Designing a minibinder against demethylmenaquinone methyltransferase

This site on demethylmenaquinone methyltransferase from Chloroflexota mixes greasy helical surfaces with arginines and the exposed backbone of glycine-containing loops. A binder has to displace water from the nonpolar parts without leaving the polar groups unpaired. All structures and binding effects described here come from computation, not experiment, and may be mistaken.

Target sequence: MTGTPPPGRREAPADVERLYDPSADRAGYVRRMFGEIAGRYDLMNTIMTGGRHHAWRAATARALARPGDRVVDVGCGTGDLSLACARAGAGVVLGVDFAAPMLPLARRMAARRGAEGAAGVAFVQGDGLRLPLADGAADAWCAAFVMRNVPDVDGLLAEAHRVLRPGGRLAVLDIPRIEGGVLTPFKRFHLARVVPLLGRVFGGHSDAYSYLPVSAEHFMSVGELSARLEASGFEVERVRTFGMGTVTLHVAVRVG

The starting binder has 63 residues and meets the site with two helices and their neighboring loops. Each variant is built on the baseline, meaning the best design so far, and compared with it.

Starting binder: SIDVKGDPELGKKLEDILDKLENKFDNGEEVTKEDRKEFVRIILKVFWKSDDDNRPFDVSFLD

Co-folded model of the target and the binder:
Amino acid sequence: MTGTPPPGRREAPADVERLYDPSADRAGYVRRMFGEIAGRYDLMNTIMTGGRHHAWRAATARALARPGDRVVDVGCGTGDLSLACARAGAGVVLGVDFAAPMLPLARRMAARRGAEGAAGVAFVQGDGLRLPLADGAADAWCAAFVMRNVPDVDGLLAEAHRVLRPGGRLAVLDIPRIEGGVLTPFKRFHLARVVPLLGRVFGGHSDAYSYLPVSAEHFMSVGELSARLEASGFEVERVRTFGMGTVTLHVAVRVG
Amino acid sequence: SIDVKGDPELGKKLEDILDKLENKFDNGEEVTKEDRKEFVRIILKVFWKSDDDNRPFDVSFLD
Repeated sequence: MTGTPPPGRREAPADVERLYDPSADRAGYVRRMFGEIAGRYDLMNTIMTGGRHHAWRAATARALARPGDRVVDVGCGTGDLSLACARAGAGVVLGVDFAAPMLPLARRMAARRGAEGAAGVAFVQGDGLRLPLADGAADAWCAAFVMRNVPDVDGLLAEAHRVLRPGGRLAVLDIPRIEGGVLTPFKRFHLARVVPLLGRVFGGHSDAYSYLPVSAEHFMSVGELSARLEASGFEVERVRTFGMGTVTLHVAVRVG
Repeated sequence: SIDVKGDPELGKKLEDILDKLENKFDNGEEVTKEDRKEFVRIILKVFWKSDDDNRPFDVSFLD
């Protein structure tokens, strides 16, 4: 019997590729993983970007939030984008995260920055597919470094559409799949070698730092995300790139 | 080898530190505090040179 695997196929050393098997519980894995590394995730991003990931979240908030806006931040993590939206003039910000251990960290960060005095910021455990908001209750919706982890992107965008008022704004800051282009060799190198070693050197023994490059390769390209947003009832107004093309910001408006 | 925007020497340094760390992990050798500092210093140079923003490095997170 000649059932030898095809050439070029190899066993995945960390089993992260198995998360894309239809029978896998990827959402549960991601929730547990981010709970385990919550305190170190910001450190890794800071090292990887020279602190620039905070600036990218600030830029996202400035592009999204308008004075007095009701903002929902899905996958809020430790609250950095939520607080950036409040600083940009949002009237109310609801940060939602599926990983319960993130919420105490987000509340502590808000308390330290005086965001309790910006009385409109709250953090809750929740699912971006079933937000605790009425139809049209939000003026703005955002997610940073979250969309590539969501198994049901169409459902997430349908829920974003439901909670946003007509003309409400959406922002997605994430790591798209590589499509080719001038910066593609650097991006592949960075995700394949630099990011995993940062995790091994600073992150302990968690699979979390092998997950990032795999999740990016399974995610949509820039163009595919734009098309998916448009198919979901949004009009894409702007796409920006950061970090030598490794990170993109999509800004869109709910139409209809 | 990787090219970091007009600085092949920086690209070489990045590849060398990655190779060194991978070899240490493969051999069960300790990644020292000096190894970690060298790694972060090189990473910071890569990202600082790749953007137009000339912000000073904030390395206090290593303390």

1. L44A shortens a leucine in the binder's second helix that rests against target G50. On a quick computational pass, the change seems to help binding. A44 only grazes G50, while binder F47 gains contact with target W56 and G243, and binder I43 loses target V194. Glycine leaves the target's backbone exposed, so a small side chain opposite it may let the helix settle more comfortably. L44A joins the baseline.

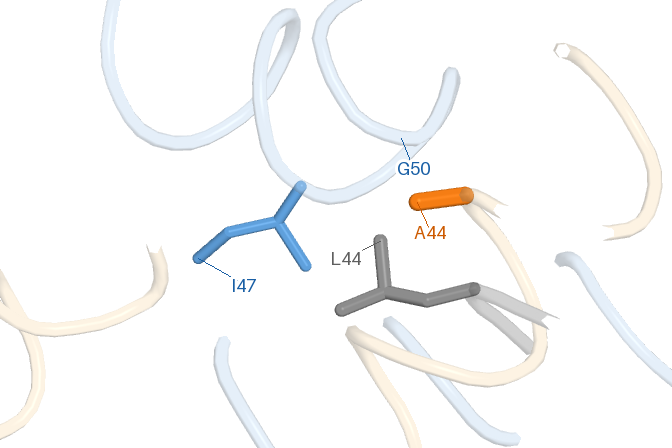
L44A near target I47 and G50, with the old side chain in gray, the new one in orange and target residues in blue. The close-ups each come from a single predicted structure, whose polar contacts are dashed; the description keeps to bonds found in a majority of the models.

2. I2Y places a tyrosine in the binder's opening loop, where isoleucine touches target P185, F186 and F189. This variant's affinity is estimated to be far lower than the baseline's. No reliable bound structure emerges, so its contacts are unknown. One possible cost is the tyrosine hydroxyl, for which these nonpolar side chains offer no good hydrogen-bond partner. The baseline stands.

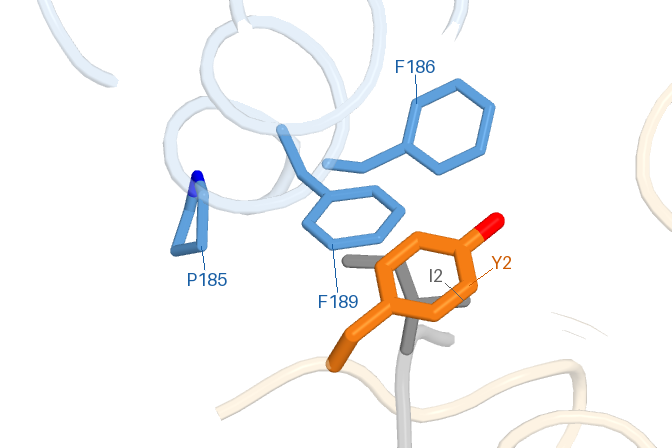
I2Y beside target P185, F186 and F189.

3. L18V trims a first-helix leucine that contacts target F189, R193, V194 and L197. Introduce it and what you get is a predicted improvement in binding. V18 gives up V194 but keeps the rest. Binder F39 and I43 now reach target V194, and binder V31 reaches V201, although binder I2 loses P185 and F39 loses F202. The shorter side chain may make room for the second helix to close in. The change is carried forward.

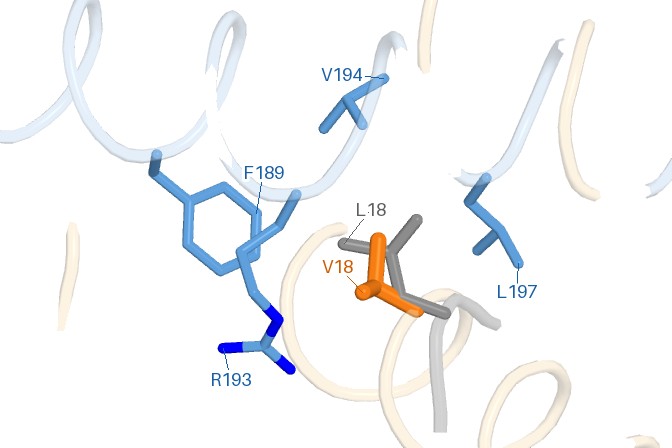
L18V with target F189, R193, V194 and L197.

4. R41N removes a positive charge from a second-helix position with no lasting target contact. The variant has been weighed against the baseline, and its modelled binding is about equivalent. N41 also stays clear of the target. Binder R55 no longer sits close to the like-charged target R52, but this brings no evident benefit. Position 41 probably matters little because it lies outside the interface, and R41 stays.

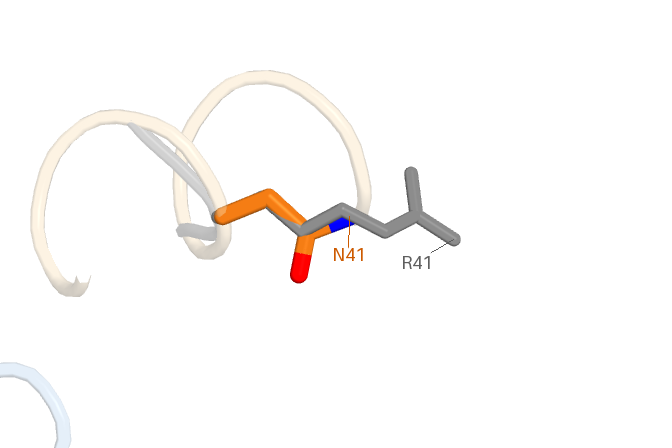
R41N, with no target residue near enough to draw.

5. E22V + R36H alters both helices. Binder E22 forms a salt bridge with target R193 and touches L197, while binder R36 lies against target V201 and F202. At a quick pass, the pair is predicted to hurt binding badly, and the binder cannot be placed with confidence. Valine cannot keep the salt bridge, and histidine lacks arginine's long, flexible stem. Either loss could be responsible, and neither change is kept.

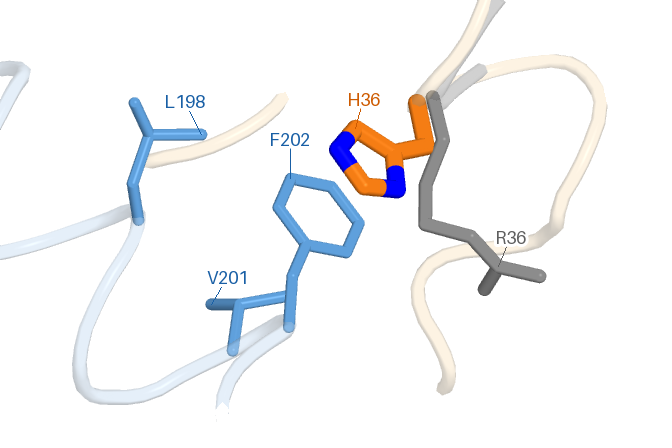
R36H near target L198, V201 and F202.

6. V4K puts a charge in the opening loop, replacing a valine that touches target M244. The variant's estimated affinity is lower than that of the baseline. K4 finds no stable partner, and binder V31 loses target V201. Lysine probably favors water over the methionine, giving up a small hydrophobic contact. V4 is retained.

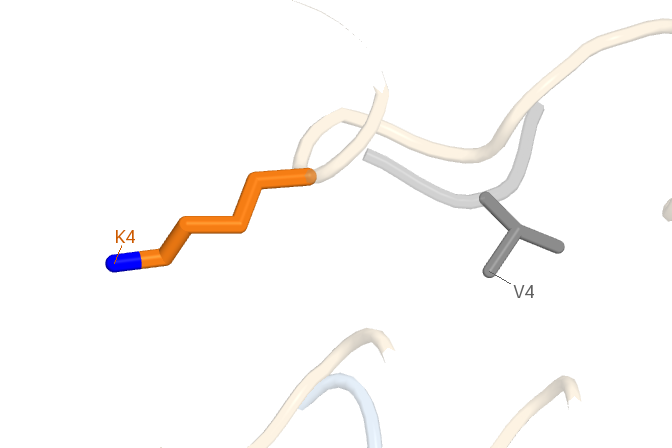
V4K, with the old binder laid onto the new pose and no target residue close enough to show.

7. L14V + F39H changes a first-helix leucine touching target F186, F189 and V194, and a second-helix phenylalanine touching target V194, L197, L198 and V201. Make both changes and the result is a steep decline in predicted binding, with no trustworthy bound arrangement. Histidine may be too polar for this greasy patch, and valine may be too short, but their effects cannot be separated. The baseline is unchanged.

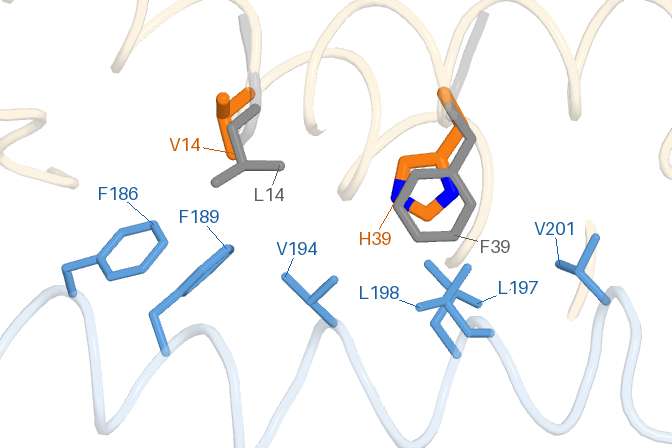
L14V + F39H laid onto the earlier design's pose, with target F186, F189, V194, L197, L198 and V201.

8. F25Q replaces a first-helix ring that leans on target L197, R200 and V201. Set against the baseline, its computed binding is judged about the same. Q25 merely brushes those residues. Since loosening these contacts costs so little, the ring probably contributes little overall. The change is not adopted.

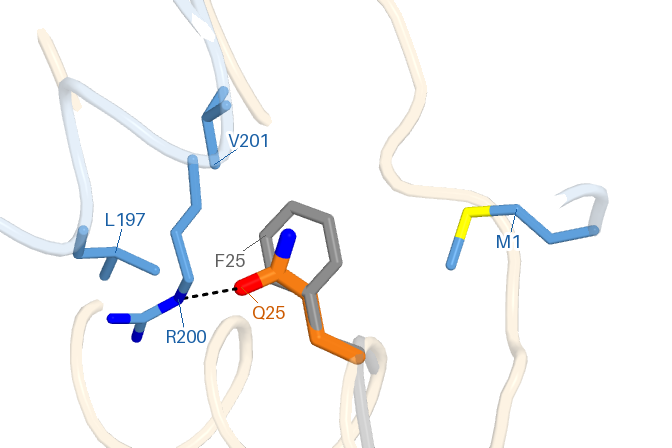
F25Q with target L197, R200 and V201.

9. R36K exchanges one positive residue for another where the second helix meets target V201 and F202. A quick look at the prediction suggests it is binding-neutral. K36 keeps both neighbors, though binder F39 loses V201. Lysine and arginine share a long hydrocarbon stem, which may be what this nonpolar surface uses. R36 remains.

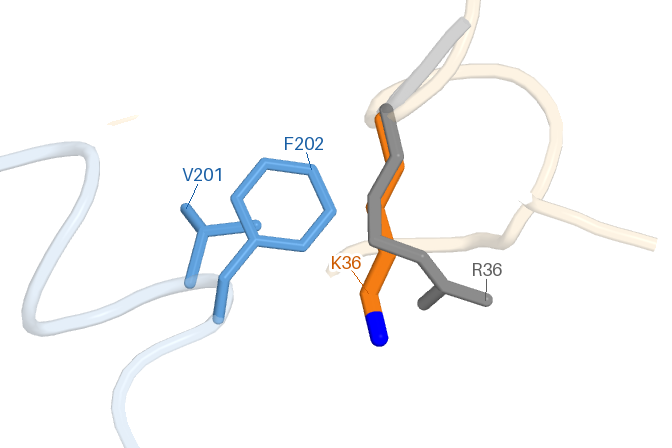
R36K beside target V201 and F202.

10. F57Q removes a ring from the binder's tail loop, where it touches target T46, G50 and G51. The variant's affinity is estimated to be close to the baseline's. Q57 makes no persistent contact, so the contacts alone do not explain why the change is tolerated. The baseline keeps F57.

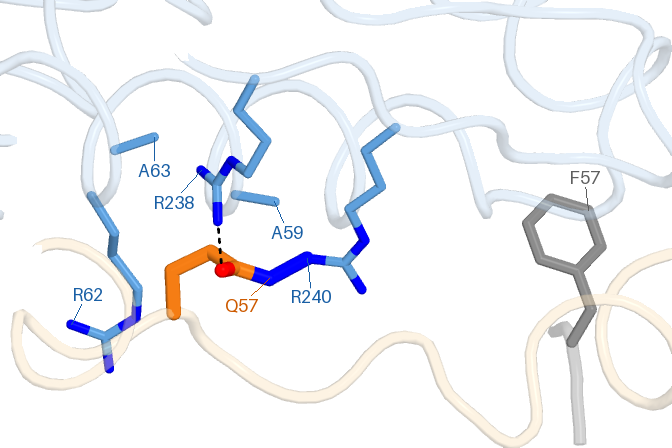
F57Q, with the old binder laid onto the new pose, near target A59, R62, A63, R238 and R240.

11. V18R brings a long, charged side chain to the first-helix position that contacts target F189, R193 and L197. Introduce it and expected binding falls sharply, leaving no dependable picture of the complex. Arginine probably crowds a spot where valine is favored over leucine, and it would put a positive charge beside target R193. V18 stays.

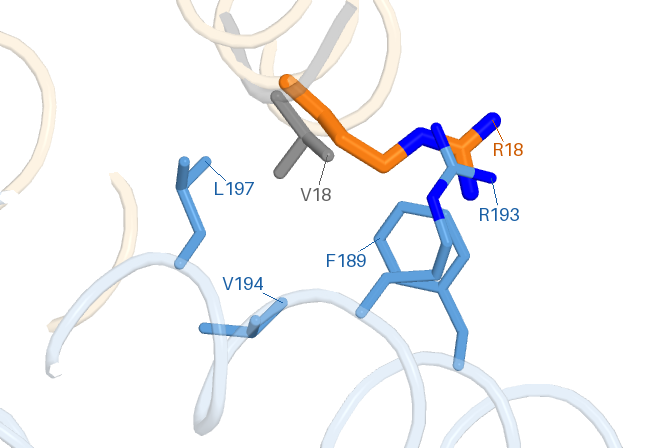
V18R laid onto the earlier design's pose, with target F189, R193, V194 and L197.

12. F25L + I43F removes the ring touching target L197, R200 and V201, and enlarges a second-helix isoleucine touching target V194 and L198. Compared with the baseline, the variant's predicted binding is judged better. L25 keeps only R200, while F43 retains its neighbors and adds target M48, T49, G50 and H190. Binder D26 gains a salt bridge with target R200, binder E22 settles against R193, and binder S50 hydrogen-bonds to the backbone of target M244. Binder L14 and F39 lose V194 and V201, respectively. F43 may fill space between separate stretches of the target, but neither change is tested alone, so neither can claim the gain. Both enter the baseline.

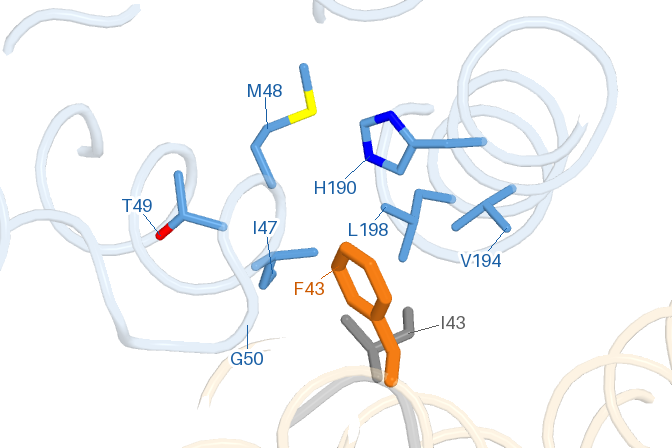
I43F among target I47, M48, T49, G50, H190, V194 and L198.

13. L14W enlarges a first-helix leucine that now touches only target F189. A quick computational pass suggests serious harm to binding. W14 reaches both F189 and V194, but the binder's opening loop rearranges: I2 loses target F186, V4 moves from M244 to F186, and K5 meets M244. Binder F39 also trades target V194 for F202. The bulky ring probably gains its contact by pushing neighbors out of better positions. L14 is kept.

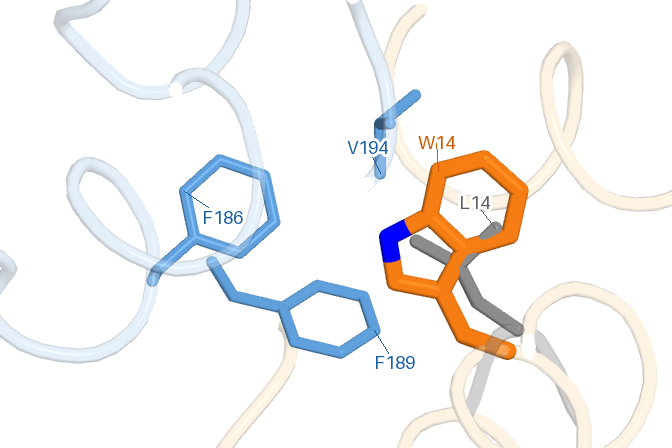
L14W with target F186, F189 and V194.

14. D51Q neutralizes and lengthens a second-helix aspartate. D51 forms a salt bridge with target R52, lies against R52 and F242, and hydrogen-bonds to W56 and the backbone of G243. Estimated affinity for this variant is below that of the baseline. Q51 holds only a hydrogen bond to R52, while binder F47 loses R52 and binder F39 gains F202. The short, charged carboxylate seems to fit this polar cluster in a way the longer amide cannot. D51 remains.

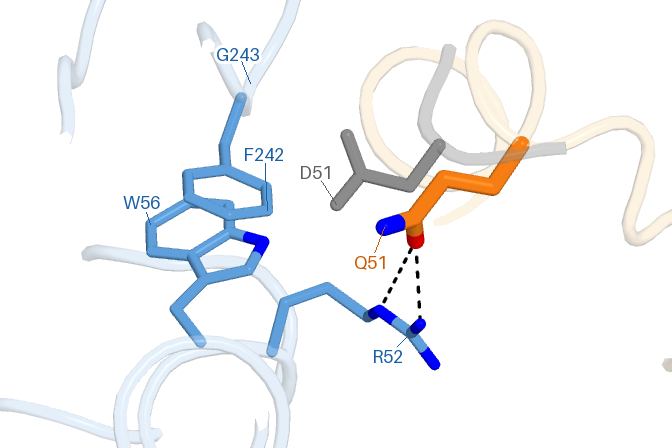
D51Q near target R52, W56, F242 and G243.

15. I2F puts a phenyl ring in the opening loop, where isoleucine now contacts target F186 and F189. Make this change and you get an improvement in modelled binding. F2 keeps those contacts and adds target P185, and binder L14 regains target F186. The ring probably covers this nonpolar patch more fully. The contrast with I2Y points to the hydroxyl as tyrosine's liability, although the two variants have different baselines. I2F is carried forward.

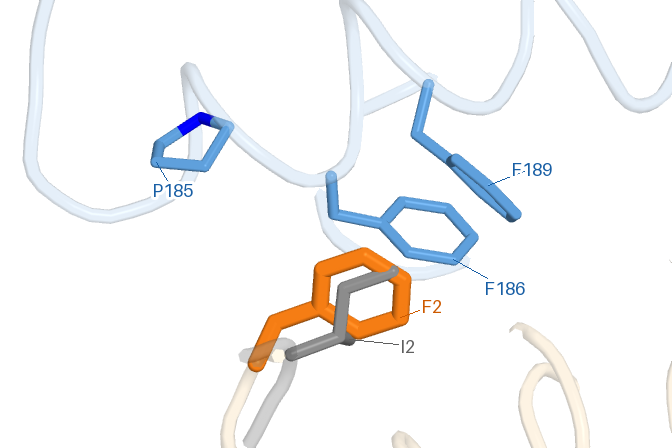
I2F beside target P185, F186 and F189.

The best design overall carries I2F + L18V + F25L + I43F + L44A. It is predicted to bind far better than the starting binder, and its interface is modelled with confidence.

Final binder: SFDVKGDPELGKKLEDIVDKLENKLDNGEEVTKEDRKEFVRIFAKVFWKSDDDNRPFDVSFLD

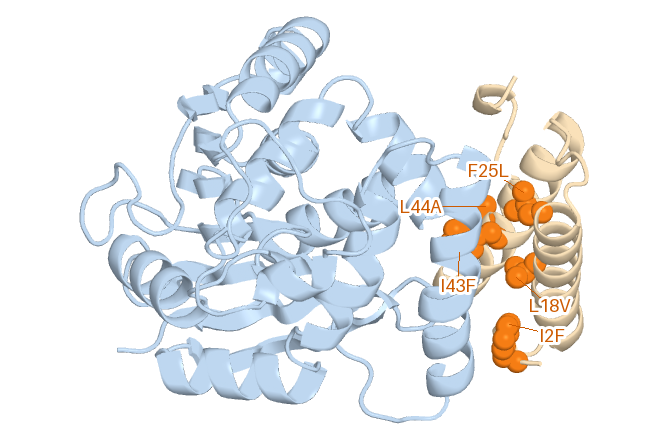
The whole final complex, with the target in pale blue, the binder in pale orange and side chains that differ from the start as orange spheres.

The predictions favor a nonpolar face sized to fit the target's helical stretch from P185 to F202. On the binder, that means phenylalanine at position 2, leucine at 14 and a compact valine at 18, with F39 alongside them. F43, favored together with L25, spans from this stretch to target M48, T49 and G50. A small alanine at 44 suits the spot opposite target G50, and valine at 4 suits target M244.

Around this face, the favored design pairs acids with the target's arginines: binder D19 and E22 with R193, D26 with R200, and D51 and D53 with R52. Of these, only D51 is tested alone, and aspartate is preferred to glutamine. Binder positions 25, 41 and 57 tolerate a polar amide, and 36 accepts lysine as well as arginine.

The predictions argue against tyrosine at binder position 2, lysine at 4, tryptophan at 14 and arginine at 18, and against the pairs E22V + R36H and L14V + F39H. They favor choosing size position by position and keeping polar groups where they can find a partner or reach water.